The surface this binder covers is a stretch of β-strands and neighbouring loops, rich in aromatic and acidic side chains, on a protein annotated as an (S)-ureidoglycine aminohydrolase cupin domain-containing protein. The binder is a nanobody of 119 residues. Nothing here is measured: every structure and outcome comes from computer prediction.

Target sequence: MVKFDKKKPTQEELTKLGVKEWGTWTKEVSEFPWEYDSKETFYVLEGEAEIASEGETISFGPGDLVTCYSGLKCTWNVKKPIKKHYRFGD

Starting nanobody: QVQLVESGGGLVQPGGSLRLSCAASGFTIKHYRMYWVRQAPGKGPEWLSHMSADGKVKKYTDSVKGRFTISRDNAKNTLYLQMNSLKPDDTAVYYCVALEHMNRDVDYWGQGTQVTVSS

Backbone model:
Amino acid sequence: MVKFDKKKPTQEELTKLGVKEWGTWTKEVSEFPWEYDSKETFYVLEGEAEIASEGETISFGPGDLVTCYSGLKCTWNVKKPIKKHYRFGD
Amino acid sequence: QVQLVESGGGLVQPGGSLRLSCAASGFTIKHYRMYWVRQAPGKGPEWLSHMSADGKVKKYTDSVKGRFTISRDNAKNTLYLQMNSLKPDDTAVYYCVALEHMNRDVDYWGQGTQVTVSS
Repeated sequence: MVKFDKKKPTQEELTKLGVKEWGTWTKEVSEFPWEYDSKETFYVLEGEAEIASEGETISFGPGDLVTCYSGLKCTWNVKKPIKKHYRFGD
Repeated sequence: QVQLVESGGGLVQPGGSLRLSCAASGFTIKHYRMYWVRQAPGKGPEWLSHMSADGKVKKYTDSVKGRFTISRDNAKNTLYLQMNSLKPDDTAVYYCVALEHMNRDVDYWGQGTQVTVSS
């Protein structure tokens, strides 16, 4: 099962996705469990974090577009206070 | 400021139907996992149903599955619970609850609406 993926989108891709219209979330340095029951796509503006699931870890920071798929059970580890735009669903 | 206001409760005979509404202000419900919870007198809370933020996953506890339907109207920022085939055991105060995005320490609760099922 695909858990998550990451890429560096172009400005054209960000505009096409409408990232500026998405929600905004911030979080201080912390570690917490999370279970996704919706697909989340998010674009990191500031900070740094990791997501770990079943022995696999993905790290991300400013400029990364990350997708976490429905069914993912993970641990978030916020390394530097993070700010992201996010949306649920397709 | 965040607010959830339930309505649509009342007195109904066994076998009847009610539709509960939960109007949200101060936040947009499509970004939240939303729950319906009820509490009967002298009993603990029962988490009846929830809807995922994207609206694609709907879950129900066994006692209401097939009789209750959770739905929402994003344009009205309102969550609904359609309750059919009501039984005296469904008598309770019904609450809607929103879980803040990725913050397990913050749940928003409404004040509740009374549903009474009796002959």

Numbering runs sequentially along each chain, without an antibody scheme. At the start, the binder's CDR3 loop lies against target aromatics including Trp25, Phe32 and Trp34, while CDR1 and CDR2 reach the target's Asp37, Ser38, Phe88 and Asp90. A script chooses the swaps, always in the binder, and each candidate is compared with the parent, the best design so far.

## Candidate 1: R104P

Q: What consequence does R104P have for binding?

A: Predicted binding becomes stronger. In CDR3, Arg104 rests against the target's Trp34, whereas proline reaches both Trp34 and Phe32. Its compact, rigid ring plausibly suits these aromatics and steadies the loop. Elsewhere, the binder's His50 and Asn103 gain hydrogen bonds to the target's Asp37 and Lys27, while CDR2 loses those to the target's Ser38. R104P is carried forward.

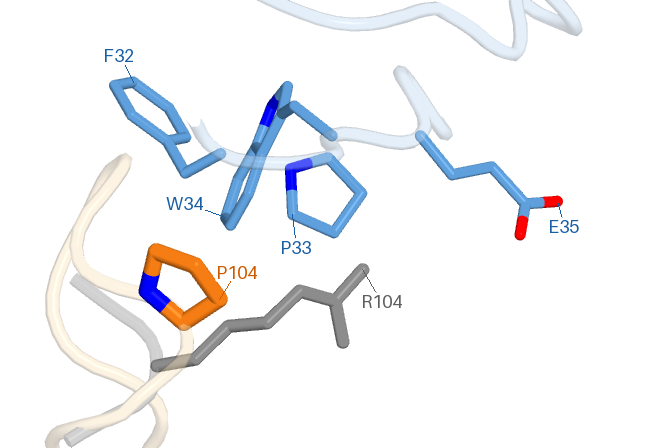
R104P near Phe32, Pro33, Trp34 and Glu35, with the old side chain gray, the new one orange and target residues blue. The close-ups each come from a single predicted structure, whose polar contacts are dashed; only those that persist from model to model count as bonds in the text.

## Candidate 2: A53R+E100M

Q: What impact does A53R+E100M have on binding strength?

A: Predicted strength decreases sharply, and the binder has no reliable placement. In the parent, CDR2's Ala53 sits against the target's Phe88, and CDR3's Glu100 only grazes the target's Trp34. Arginine may be too large for alanine's spot, but neither swap is tested alone. The parent stays.

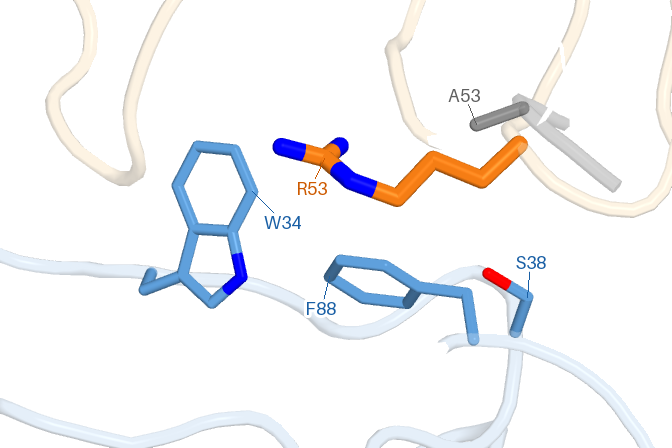
A53R beside the target's Trp34, Ser38 and Phe88.

## Candidate 3: H31R+H101Y

Q: What's the likely effect of H31R+H101Y?

A: Likely a gain in binding. CDR3's His101 hydrogen-bonds to the target's Glu40 and, through its backbone, Trp25, while leaning on Tyr86 and Phe88. Tyrosine gives up the backbone bond but nestles against all four residues plus Lys84, hydrogen-bonding to both Glu40 and Lys84. A longer ring with a hydroxyl tip seems well matched to this aromatic, charged site.

CDR1's position 31 just brushes the target's Phe88 either way, so the contacts point toward the tyrosine without isolating it. Both swaps join the parent.

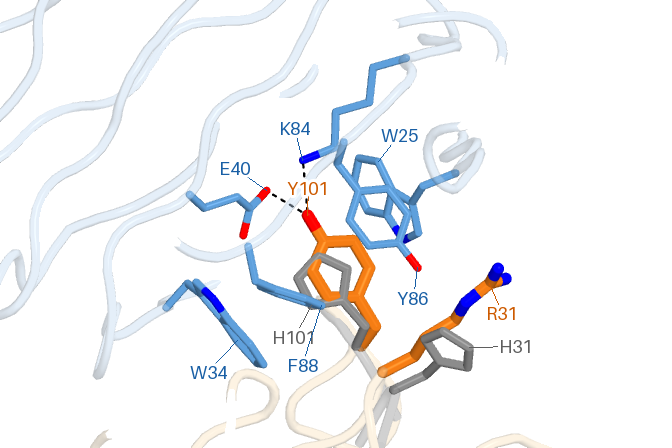
H101Y and H31R with the target's Trp25, Glu40, Lys84, Tyr86 and Phe88.

## Candidate 4: D54G+V106G

Q: Is complex formation favoured or disfavoured by D54G+V106G?

A: Favoured, according to the prediction. CDR2's Asp54 skims the target's Ser38, Phe88 and Gly89, and glycine skims Phe88 and Asp90. CDR3's position 106 has no lasting contact before or after. The binder's His50 settles against the target's Asp37, but the contacts explain little. Removing a negative charge near an acidic loop may help. Both glycines are kept.

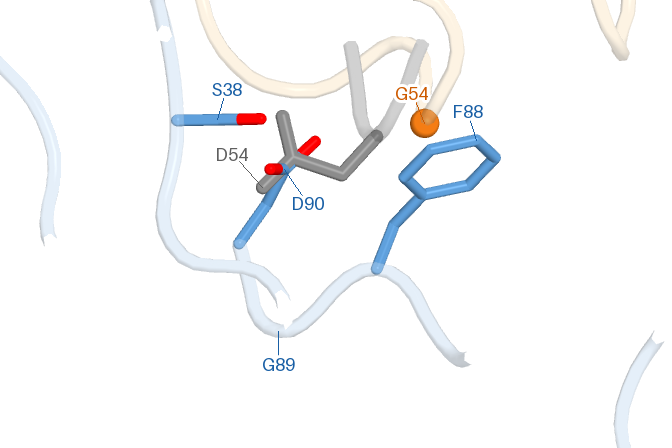
D54G near the target's Ser38, Phe88, Gly89 and Asp90.

## Candidate 5: R33H+L99R

Q: After R33H+L99R, does the binder attach better than before?

A: No, it is predicted to attach far less well. CDR1's Arg33 forms a salt bridge with the target's Asp37 and a hydrogen bond to the Glu35 backbone. The shorter, mostly neutral histidine loses both and meets the target's Phe88 instead.

In CDR3, Arg99 keeps leucine's contact with the target's Trp34 and makes its own salt bridge to Asp37, yet the binder's His50 loses its bond to that aspartate. Supplying the charge from another position apparently cannot replace the original network. Both swaps are dropped.

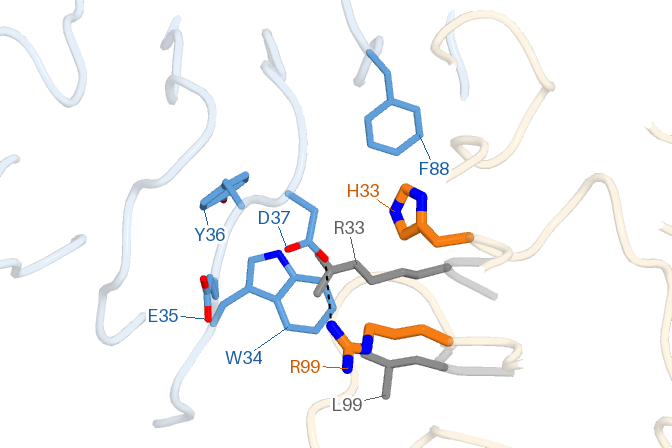
R33H and L99R with the target's Trp34, Glu35, Asp37 and Phe88.

## Candidate 6: G54S+Y101I

Q: What does G54S+Y101I do to binding?

A: Predicted binding becomes much weaker, with no dependable docking arrangement. Isoleucine lacks Tyr101's flat ring and cannot make its hydrogen bonds to the target's Glu40 and Lys84. That seems the likelier cause, since the binder's Gly54 hardly meets the target, though serine may contribute. The parent is unchanged.

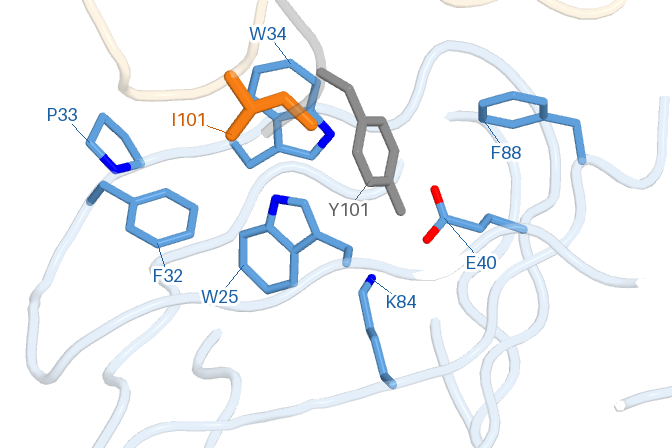
Y101I laid onto the parent's pose, near the target's Trp25, Glu40, Lys84 and Phe88.

## Candidate 7: S52Y+N103Y

Q: How does S52Y+N103Y affect binding strength?

A: Predicted strength drops steeply, and the binder's position becomes uncertain. In this parent, CDR2's Ser52 hydrogen-bonds to the target's Asp90, and CDR3's Asn103 lightly touches the target's Trp34. Two bulky rings replace small polar groups and may crowd the interface, although their effects cannot be separated. Neither is kept.

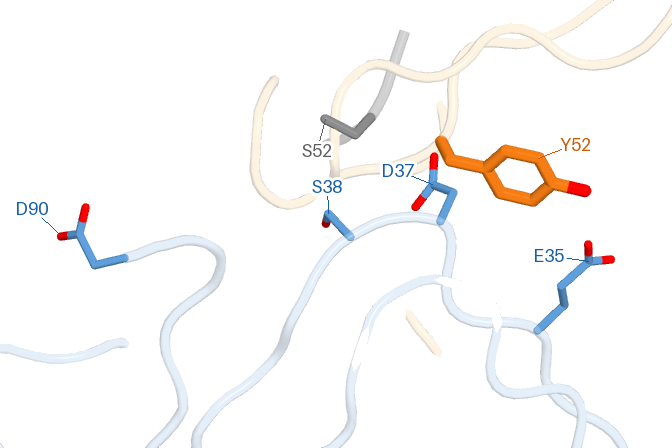
S52Y near the target's Glu35, Asp37, Ser38 and Asp90.

## Candidate 8: L99Y

Q: What is L99Y likely to do?

A: Likely a loss in binding. The binder's Leu99 lies against the target's Trp34, while tyrosine finds no stable contact. The branched leucine probably fits a space that a longer, flatter ring cannot use, even with an aromatic neighbour. Leucine stays.

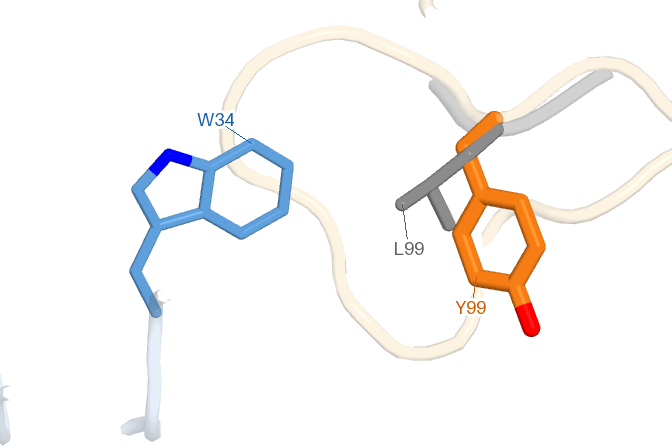
L99Y beside the target's Trp34.

## Candidate 9: K56L+P104T

Q: Does K56L+P104T favour or disfavour the complex?

A: The complex is predicted to be strongly disfavoured. The binder's Pro104 now lies across the target's Phe32, Pro33 and Trp34, whereas threonine only skims the first two. In CDR2, Leu56 still touches the target's Asp90 but lacks Lys56's backbone hydrogen bond to it, as well as the complementary charge. Both swaps give something up and may share the cost. The parent stands.

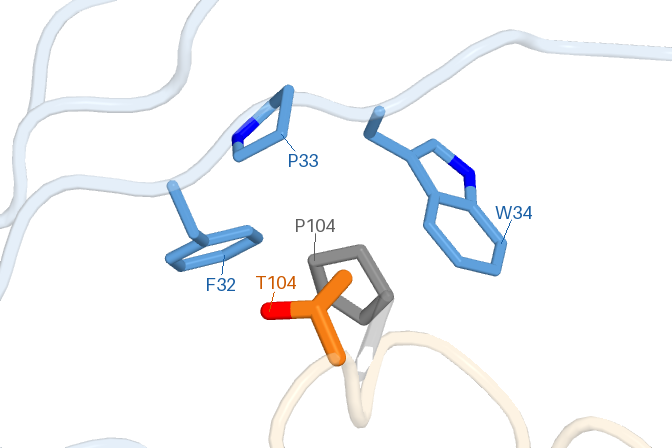
P104T with the target's Phe32, Pro33 and Trp34.

## Candidate 10: Y101R+N103Q

Q: Does the binder hold on better after Y101R+N103Q?

A: No, it is expected to hold far less well, and no trustworthy arrangement emerges. N103Q modestly lengthens a binder side chain at the edge of the target's Trp34. Y101R removes the ring lodged among the target's Trp25, Tyr86 and Phe88, which looks more disruptive, though this pair alone cannot show that. Both are discarded.

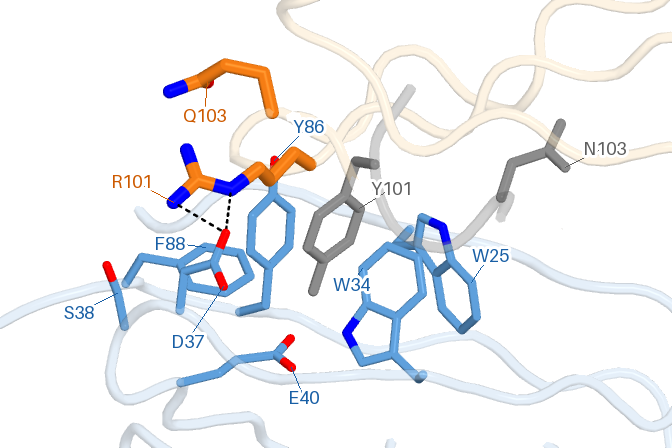
Y101R and N103Q near the target's Trp25, Trp34, Glu40, Tyr86 and Phe88.

## Candidate 11: R33I+A53T

Q: What consequence does R33I+A53T have for binding?

A: Predicted binding becomes far weaker, without a convincing placement. Isoleucine cannot reproduce Arg33's salt bridge to the target's Asp37 or its bond to the Glu35 backbone. Threonine adds bulk and polarity where Ala53 meets the target's Phe88. The result echoes the earlier removal of Arg33, but again a second swap clouds the cause. The parent remains.

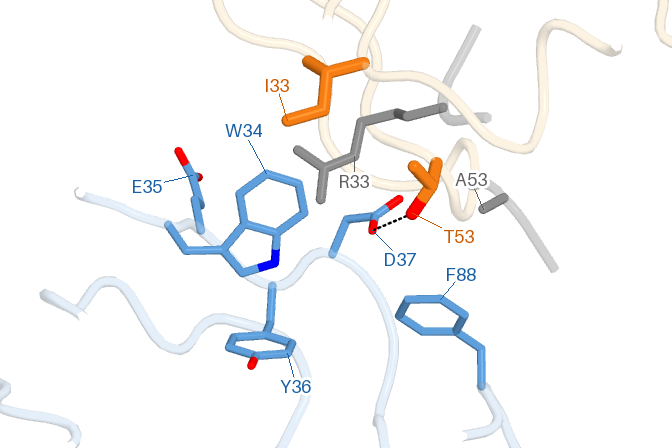
R33I and A53T with the target's Trp34, Glu35, Asp37 and Phe88.

## Candidate 12: R31W+Y101F

Q: What is the impact of R31W+Y101F on binding strength?

A: Predicted strength decreases greatly, and the docking is unreliable. Phenylalanine keeps Tyr101's ring but lacks the hydroxyl that bonds to the target's Glu40 and Lys84, suggesting that a ring is not enough. However, tryptophan also adds bulk in CDR1, where Arg31 merely brushes the target's Tyr86, so the hydroxyl's role is unproven. Neither swap survives.

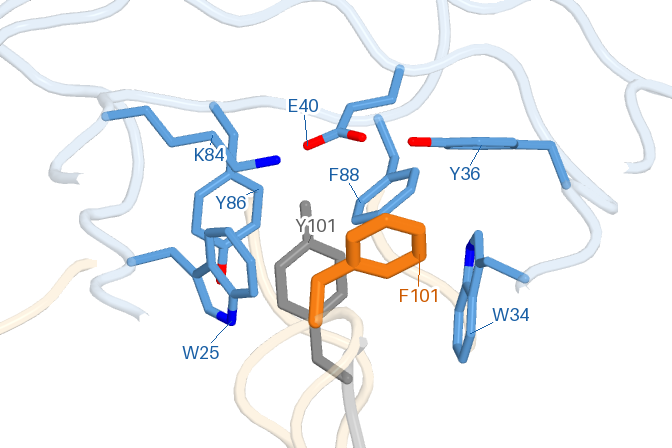
Y101F among the target's Trp25, Glu40, Lys84, Tyr86 and Phe88.

## Candidate 13: K30R

Q: What's the likely effect of K30R?

A: Likely no real change in binding. CDR1's Lys30 has no consistent contact, and arginine only just reaches the target's Phe88. Exchanging one long positive side chain for another at the rim probably alters little. The parent keeps lysine.

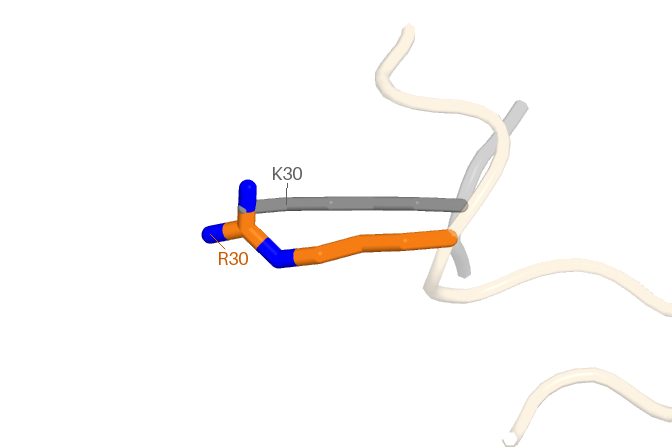
K30R, with no target residue close enough to be drawn.

## Candidate 14: Y101R

Q: Is complex formation favoured or disfavoured by Y101R alone?

A: Heavily disfavoured in the prediction, with no credible bound position. Arginine could in principle pair with the target's Glu40, but it lacks tyrosine's aromatic ring and would bring positive charge near the target's Lys84. This swap by itself is enough to account for the result of candidate 10. Tyr101 stays.

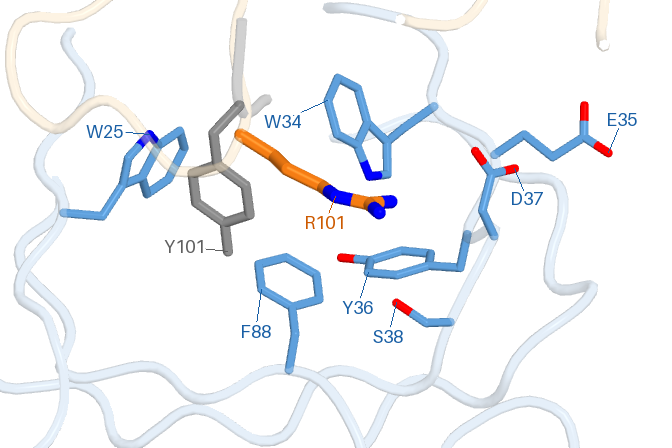
Y101R near the target's Trp25, Trp34, Asp37 and Phe88.

## Candidate 15: N103D+D107Y

Q: After N103D+D107Y, does the binder attach better?

A: Yes, it is predicted to attach better. Both swaps are in CDR3: position 103 grazes the target's Trp34 before and after, and position 107 makes no regular contact in either form. The binder's His50 and Pro104 even lose packing against the target's Asp37 and Trp34, respectively. The contacts do not explain the gain, which might reflect the loop's own shape. Both swaps are carried forward.

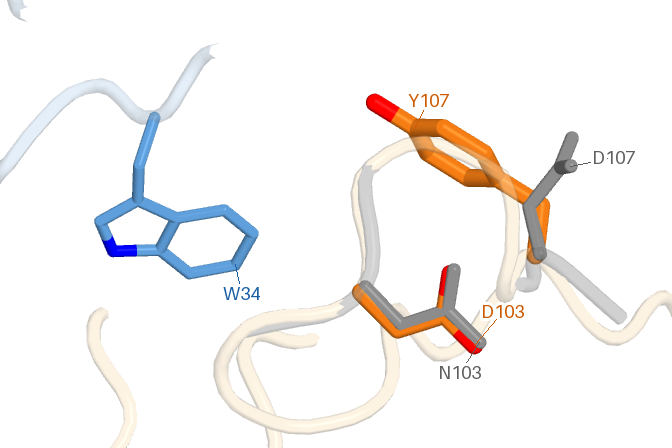
N103D and D107Y with the target's Trp34.

## Candidate 16: S52G+A53V

Q: What happens to binding with S52G+A53V?

A: Predicted binding becomes weaker. In CDR2, Ser52 now only skirts the target's Asp37 and Ser38, and glycine skirts Asp37 alone. Valine keeps Ala53's contact with the target's Phe88. The binder's Lys58 gains a hydrogen bond to the target's Asp37 backbone, but Tyr101 loses its packing against the target's Lys84. Reshaping CDR2 may shift the binder at the tyrosine's expense. The parent is retained.

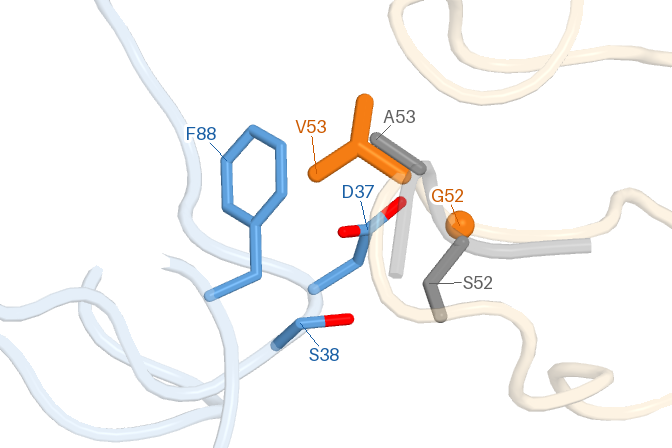
A53V and S52G near the target's Asp37, Ser38 and Phe88.

## Candidate 17: M102G

Q: What impact does M102G have on binding strength?

A: Predicted strength falls dramatically, and the binder has no well-defined placement. CDR3's Met102 fits among the target's Trp25, Phe32, Trp34 and Trp76, a good setting for a flexible, hydrophobic side chain. Glycine presumably leaves that space empty and loosens the loop. Methionine stays.

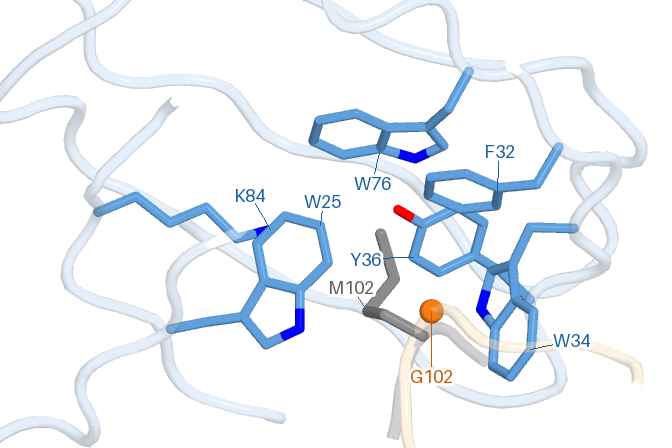
M102G among the target's Trp25, Phe32, Trp34 and Trp76.

## The resulting design

The best design overall is candidate 15, carrying H31R+D54G+H101Y+N103D+P104's proline swap (R104P)+V106G+D107Y. Its predicted binding is far better than the starting nanobody's, and its interface is modelled with confidence.

Final sequence: QVQLVESGGGLVQPGGSLRLSCAASGFTIKRYRMYWVRQAPGKGPEWLSHMSAGGKVKKYTDSVKGRFTISRDNAKNTLYLQMNSLKPDDTAVYYCVALEYMDPDGYYWGQGTQVTVSS

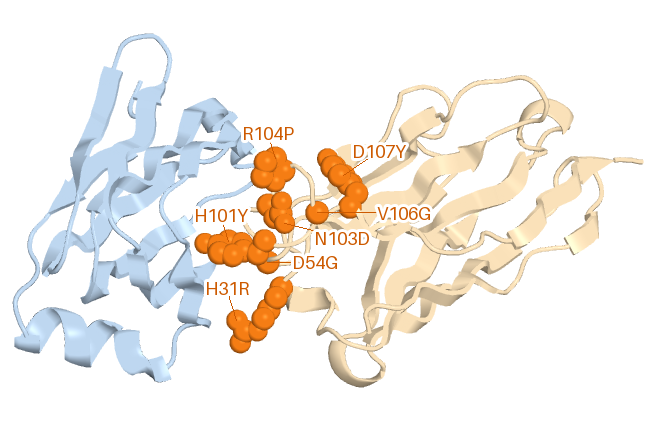
The final complex, with the target pale blue, the binder pale orange and side chains that differ from the start as orange spheres.

## What this target wants

The predictions favour a CDR3 fitted to the target's aromatics. Binder position 102 wants a hydrophobic filler such as methionine, 99 a leucine against Trp34, and 104 a proline over Phe32 and Pro33. At 101, tyrosine does best, lying among the target's Trp25, Tyr86 and Phe88 while bonding to Glu40 and Lys84.

Around that core, the favoured design holds the target's Asp37 with Arg33 and His50, meets Phe88 with a small Ala53, and sets Lys56 beside Asp90. The evidence for these is less direct, coming from contacts and paired swaps.

The clearest things to avoid, by prediction, are glycine at binder position 102, arginine at 101 and tyrosine at 99. Replacing Arg33 or enlarging positions 52 and 53 also looks risky.